# Side-chain changes in a minibinder against nitrite reductase

The target was nitrite reductase from Pseudobdellovibrionaceae, possibly a single domain of it.

Target sequence: MADEKITNSIHRAELKGRDLIEVDLASSPPRLKVIGCADLLALVRAIQTQHGVQPGQWPLPKGTSHSELLVKELILRVQGKWKFPYEHLELCHCRRVETEVVDQAIIAGAHRPEEVSRQTSASTACGTCRPDVEKIIQFRLGSS

Starting binder sequence: SSVDLLDADGNVLIRVYRDKDGEYEVEFLATNSDTKFSFDSSSIREEEVGGETLYVISSENDDGNTVEATYDEDGNLVLLLAFPQ

This is the structural model for those sequences.
């Protein structure tokens, strides 16, 4: 049924409380909404101008700024290629740190495990989640 | 605070605001097909994208918040950019 595709037509990537990029693919052409800082707005404007109005056809940004990471996520989600490397809600059990909190810190600039620990408290007790933190960092920053 | 995009008659077409939980919301407040969109030529910018012409309009409120809306030649909204403060 077309109804399931319509309900899955919205894709978004966000840095909560700061930046949001969202696309509604049910429209033709797709409708993009961007709310955030000037860097994110400029990036989306430039990419659309150079590469068209279909986010699934955009080249992946190669940098690691928060804006580039969000646009990269949006593109991959639209292409159906987004495969986040850790699926449990809670990443650090000793400190009760959720995966999303760690990922948001990485998007915001915590690109080394020590910075993630300082901002989130992840891996500051038993340290067993350090490899998963590193995996998420590599996922966000690698090959981009 | 909120940022509004208006038509030539002063009706709000698009409103961008932050809700009580801090999430950004965008409201489309008028029908896109029933209202001719009148532009001040000084506020209209053209973009060439893949052989298509897109029309960009923008608005800024007194607090410095900005909204920019991009439309295709058929009047469809393709991009909304908002910079809240």

Every structure and every effect on binding described here was predicted by computation, and none was measured.

## The loop at binder position 50 and the pairing strand

The first mutant, F28→M + G50→Q, was a better predicted binder than the starting design. Binder position 28 had no persistent contact with the target before or after. G50 had none either, but the glutamine replacing it hydrogen-bonded to the backbone of target H51 and lay against target G52. This new reach plausibly explained the gain, although the two changes were not separated. The mutant became the parent sequence, on which further changes were made.

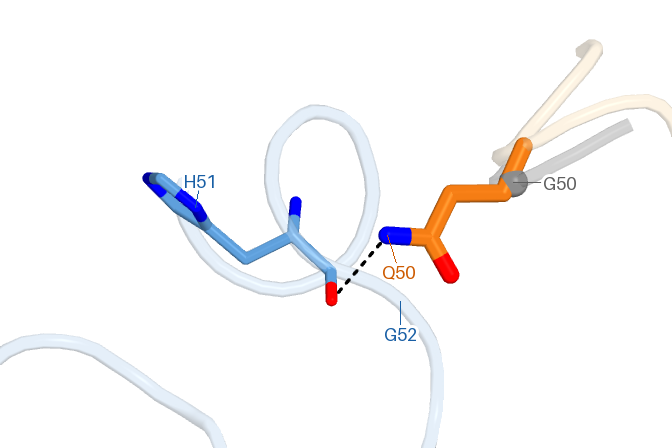
G50→Q beside target H51 and G52, with the old side chain in gray, the new one in orange and target residues in blue. The close-ups each come from a single predicted structure, whose polar contacts are dashed; some don't hold up in repeat predictions, and the text doesn't count them.

With V49→L + L79→Y, predicted affinity fell sharply. Binder V49 had rested on target T49 and G52, while binder L79, on the strand that paired with the target, had met target L32 and Q48. The mutant could not be placed reliably, so its contacts were unknown. Both replacements were larger, and crowding at either site was a possible cause.

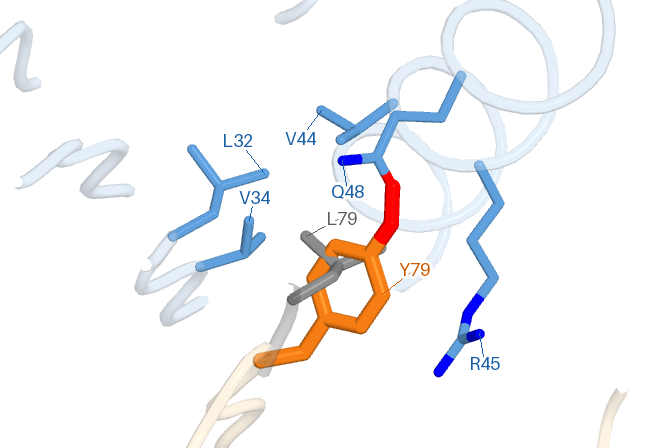
L79→Y with target L32, V34, V44, R45 and Q48.

L81→Q + F83→L came out far behind in the prediction. Binder L81 had nestled against target V34, L41 and R45, and binder F83 against target C37. No dependable complex emerged for the mutant. A polar amide would be expected to suit the largely nonpolar site of L81 poorly, but the second change could also have contributed.

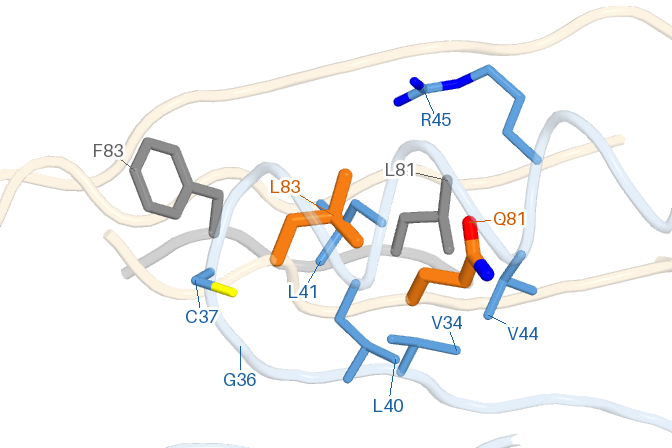
L81→Q + F83→L laid onto the parent sequence's pose, with target V34, G36, C37, L40, L41, V44 and R45.

## The binder helix and the rim near target P29

D34→E left predicted affinity about the same. Neither acidic side chain made lasting contact with the target from this position in the binder helix. Elsewhere, binder D72 came to touch target P29 without evident benefit, and the change was not kept.

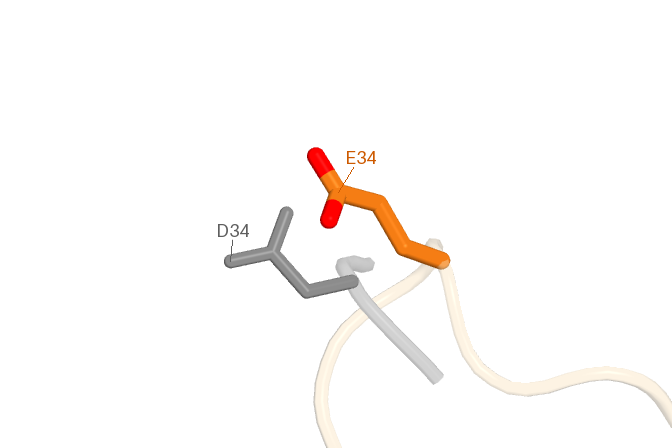
D34→E, with no target residue close enough to be drawn.

N76→H also finished level with the parent sequence in the prediction. Histidine leaned on target P29 as asparagine had, suggesting that this binder loop position could accommodate either polar side chain. Asparagine was retained.

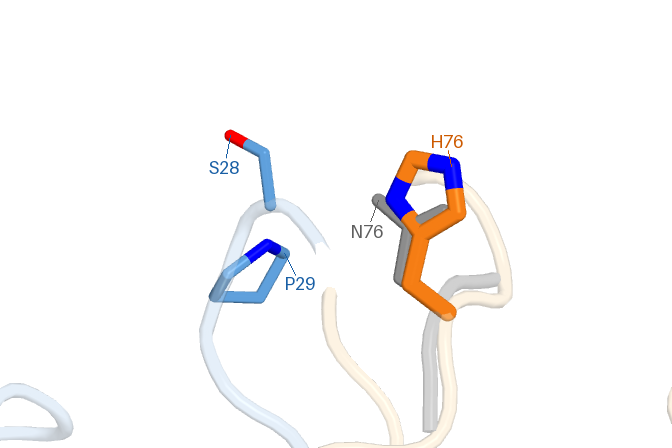
N76→H beside target S28 and P29.

## The pairing strand and its surroundings

The modelled interaction got weaker with R45→V + L80→E. Binder R45 had sat near the target's own R45, a potentially repulsive pairing. Binder L80 had formed backbone hydrogen bonds with target L32 and V34 and had lain along target K33. The mutant's placement was uncertain. Relieving the repulsion and putting an acid near a lysine might both seem favorable, but glutamate is less hydrophobic than leucine and may have supported the strand pairing less well. A cost from the valine could not be excluded.

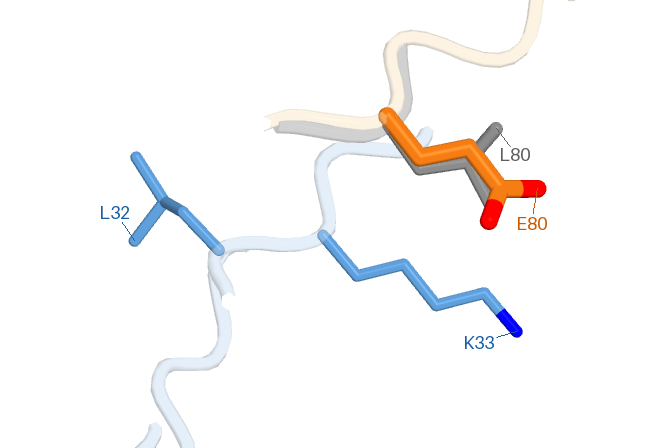
L80→E with target L32 and K33.

E68→L + A82→F was a much poorer predicted binder. Binder E68 had formed a salt bridge with target R45, which leucine could not supply. Binder A82 had touched target I35 while its backbone hydrogen-bonded to that of target V34 and G36, and so close an approach may have left little room for a ring. With no credible bound arrangement for the mutant, lost charge and added bulk both remained possible explanations.

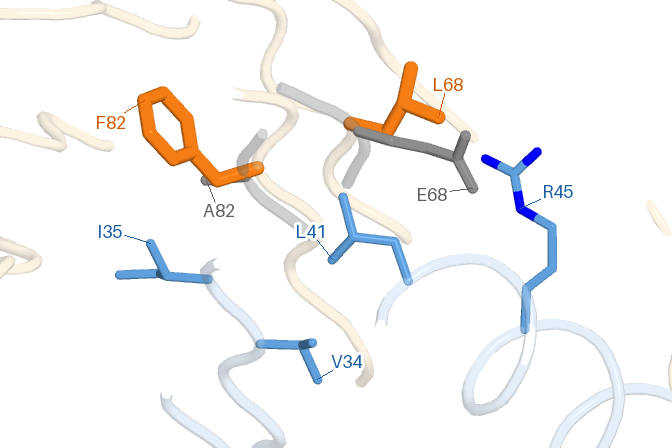
E68→L + A82→F with target V34, I35, L41 and R45.

Predicted affinity rose substantially with T66→S + P84→L, which became the new parent sequence. The changed residues' own contacts did not explain this: binder position 66 engaged the target in neither form, and L84 lost the contact that proline had made with target I35. The gains lay elsewhere. Binder V16 now met target I35, and binder Y24 rested on target L20 and hydrogen-bonded to the backbone of target R18. Removing a rigid proline just beyond the pairing strand may have let the binder settle differently, though neither change could be credited alone.

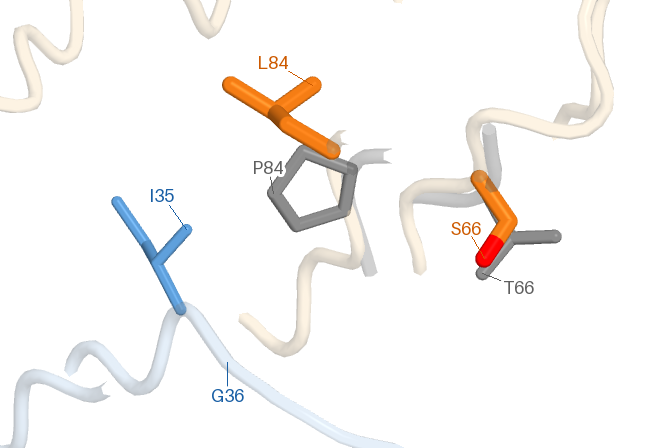
T66→S + P84→L with target I35 and G36.

L54→V + L80→D greatly weakened the modelled interaction. Binder L54 had only grazed target Q48 and V53, whereas binder L80 had paired with target L32 and V34 and lain against K33. How the mutant would sit on the target was unresolved. Aspartate is a poor strand former, and both mutants with an acid at position 80 had lost ground, suggesting a preference for a nonpolar residue despite the neighboring target lysine. Each, however, carried a second change.

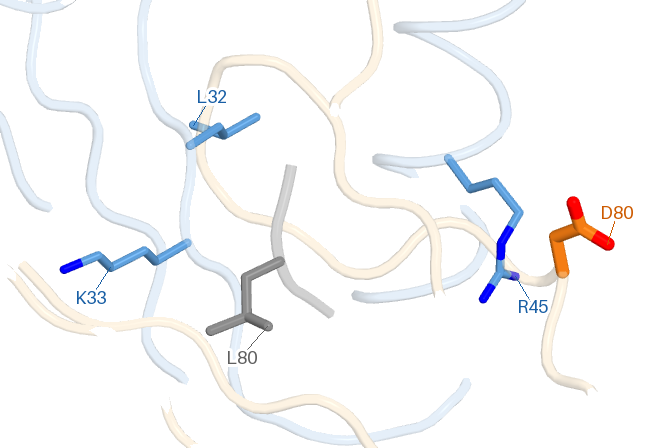
L80→D laid onto the parent sequence's pose, with target L32, K33 and R45.

For L81→V + A82→V, the prediction was a large fall in affinity. Binder L81 had reached target V34, L41 and R45, and binder A82 had fitted beside target I35; the new contacts could not be established. Valine is nonpolar and favors strands, so shape was the likelier problem. It may have been too short at position 81, too broad at position 82, or both.

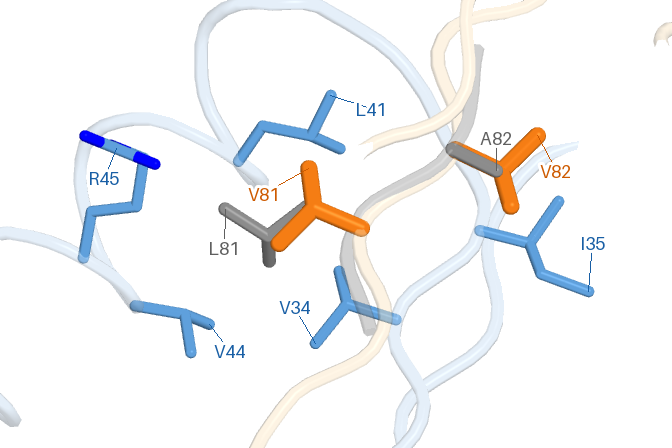
L81→V + A82→V with target V34, I35, L41, V44 and R45.

V3→I made no appreciable difference to predicted affinity and was not carried forward. Neither residue, on the binder's first strand, held a contact with the target. Binder L81 picked up target V44 while binder V49 lost target T49, shifts with no apparent net effect.

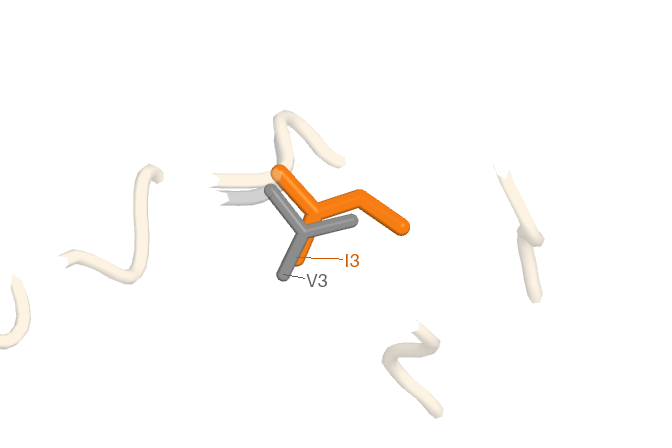
V3→I, with no target residue near enough to be shown.

## Aromatic positions around target I35

Y24→I + L79→W came out far behind the parent sequence in the prediction. Binder Y24 had spread across target R18, L20 and I35 and hydrogen-bonded to the backbone of target R18, while binder L79 had contacted target L32 and Q48. The mutant had no well-defined binding geometry. Isoleucine removed both the ring and the hydroxyl, and tryptophan, like tyrosine before it, may have fitted position 79 badly. Either could have accounted for the loss.

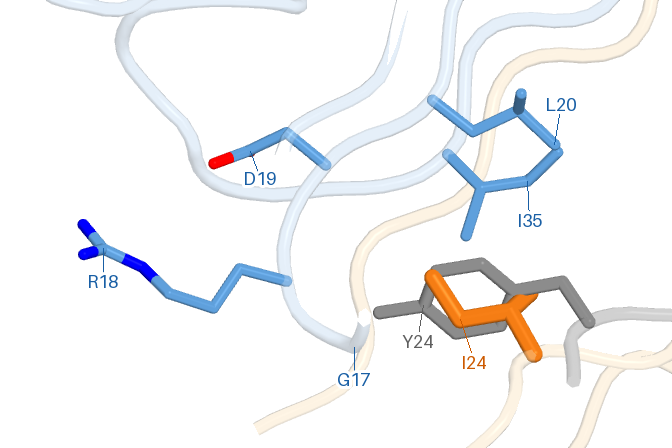
Y24→I with target G17, R18, D19, L20 and I35.

With F83→S, the modelled interaction was essentially unchanged. Binder F83 had by now only brushed target G36, C37 and L41, and serine formed a hydrogen bond to the backbone of target G36 instead. The ring thus appeared dispensable, which pointed toward L81→Q as the more damaging half of L81→Q + F83→L, albeit in an earlier parent sequence. Phenylalanine stayed in place.

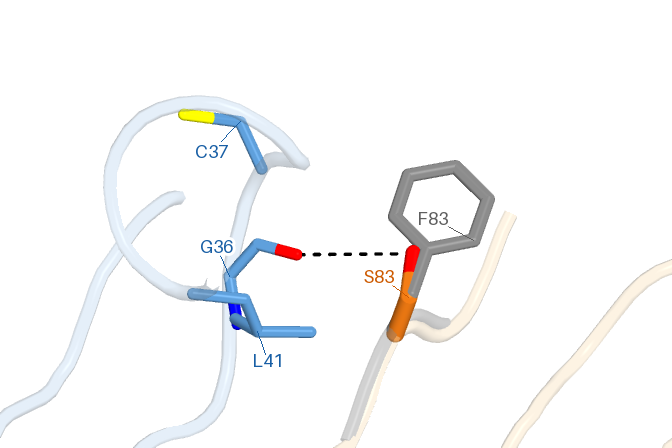
F83→S beside target G36, C37 and L41.

Y24→F was neither a better nor a poorer predicted binder. Phenylalanine gave up the hydrogen bond to target R18 but still covered target R18, L20 and I35 and added target G17 and D19. Binder L84 also came to touch target I35. The hydroxyl was apparently unnecessary as long as the ring remained, or else the added packing made up for it. The parent sequence kept its tyrosine.

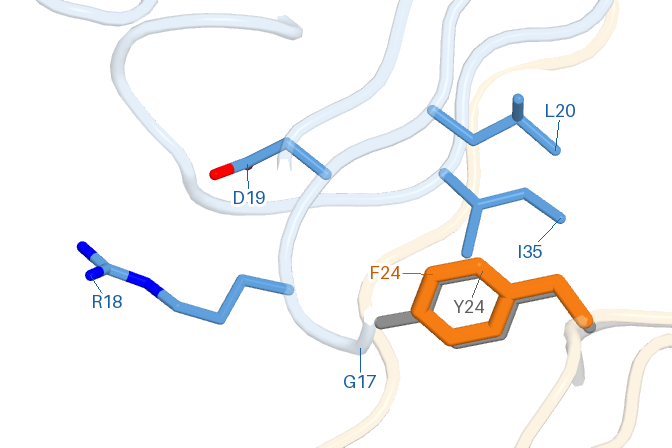
Y24→F with target G17, R18, D19, L20 and I35.

Predicted affinity fell steeply with L79→H + F83→A. Binder L79 had sat against target L32 and Q48, and binder F83 had made only glancing contacts; the mutant's own interface was too uncertain to interpret. Because position 83 had tolerated a small residue, histidine was the likelier cause. Tyrosine, tryptophan and histidine at position 79 had all accompanied large losses, consistent with a site suited to an aliphatic side chain, although none was tested alone.

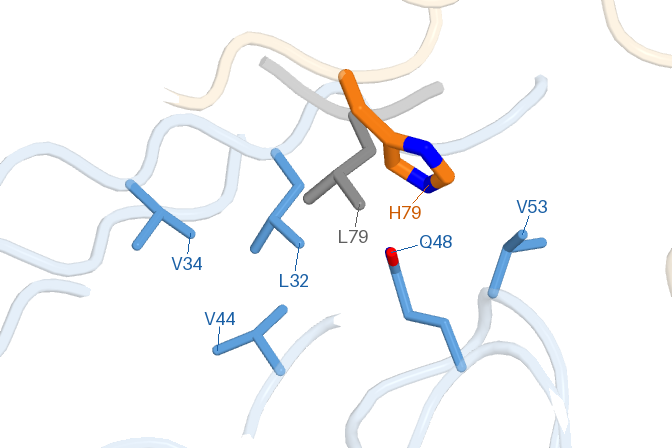
L79→H with target L32, V34, V44, Q48 and V53.

## The loop facing target H51

Q50→F + L77→I was on a par with the parent sequence in the prediction and was not adopted. At binder position 50, phenylalanine exchanged the hydrogen bond to target H51 for packing across target Q50, H51 and G52. Binder L77 had rested on target R31, whereas isoleucine only skimmed target P30 and R31, and binder V49 lost target T49 and G52. Gains and losses may have cancelled.

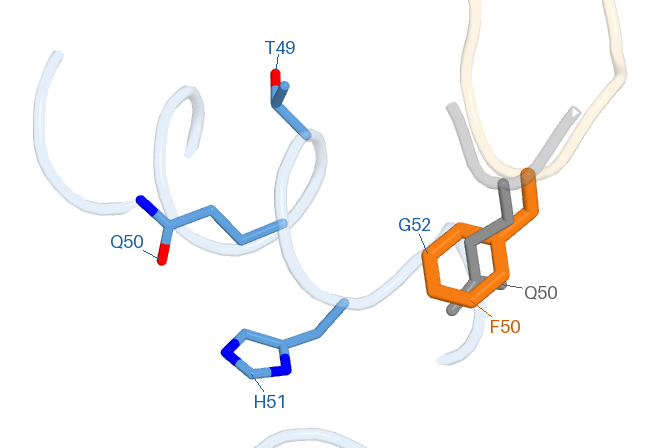
Q50→F in the binder, with target T49, Q50, H51 and G52.

Predicted affinity also held steady with Q50→A, and glutamine was retained. Alanine lost both the hydrogen bond to target H51 and the contact with target G52, while binder R45 no longer lay close to target R45. Unless reduced repulsion offset the loss, the glutamine contacts mattered less in this parent sequence than the first mutant had suggested.

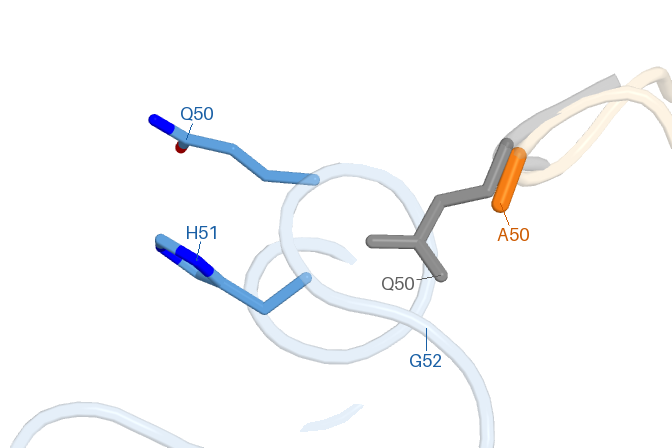
Q50→A in the binder, with target Q50, H51 and G52.

## The patch at target L41 and the binder helix

E23→K + L81→K made the modelled interaction far weaker. Binder E23 had been near the similarly charged target E14, so reversing its charge might have been expected to help. The other lysine, however, replaced the leucine seated against target V34, L41 and R45. No trustworthy complex was obtained, but a positive charge on a nonpolar patch beside an arginine was the more plausible cause, in keeping with the other losses involving position 81.

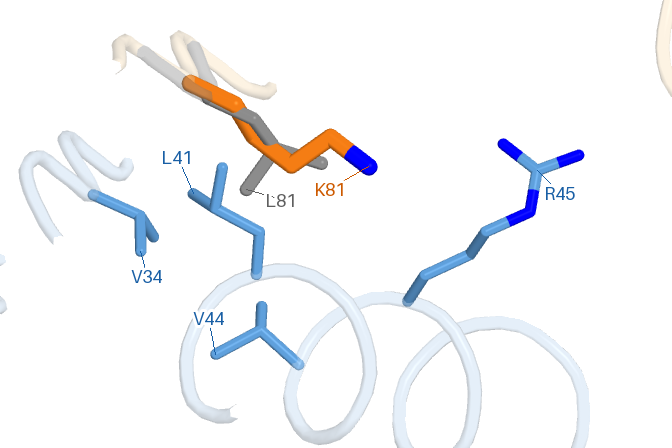
L81→K with target V34, L41, V44 and R45.

F37→K came out ahead in the prediction and became the parent sequence. Neither residue at this position in the binder helix was in stable contact with the target. Binder R45 was no longer close to target R45, binder V49 lost target T49, and binder N76 lost target P29. These contacts did not explain the gain, particularly as the two arginines had also parted in Q50→A without benefit. The effect was presumably indirect.

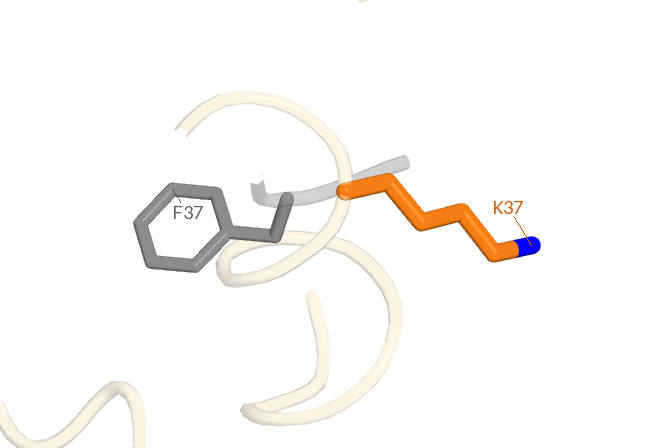
F37→K, with no target residue within drawing distance.

## The interface as a whole

The best design carried F28→M + F37→K + G50→Q + T66→S + P84→L. It was a far better predicted binder than the starting design, and its interface was modelled with confidence.

Final binder sequence: SSVDLLDADGNVLIRVYRDKDGEYEVEMLATNSDTKKSFDSSSIREEEVQGETLYVISSENDDGNSVEATYDEDGNLVLLLAFLQ

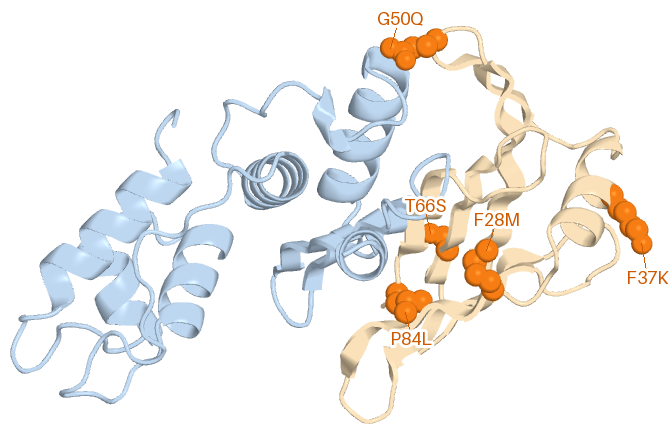
The whole final complex, with the target in pale blue, the binder in pale orange and side chains that differ from the start as orange spheres.

The predictions favored an intact binder strand from V78 to A82, hydrogen-bonded through its backbone to target L32, V34 and G36. Its preferred side chains were leucine at 79 against target L32 and Q48, leucine at 80 along target K33, leucine at 81 on target V34, L41 and R45, and a small alanine at 82 beside target I35. Around this strand, they favored an aromatic ring at binder position 24, either tyrosine or phenylalanine, over target R18, L20 and I35. The best design also kept the acidic binder E68 opposite target R45.

Binder positions 50, 76 and 83 tolerated the alternatives tested singly, and the predicted gains all came from changes outside the pairing strand, mostly at residues left without direct target contact. On the evidence of paired changes, the predictions therefore favored varying the periphery while avoiding rings at binder position 79, acids at 80, polar, charged or shorter side chains at 81, added bulk at 82, and loss of the ring at 24 or the acid at 68.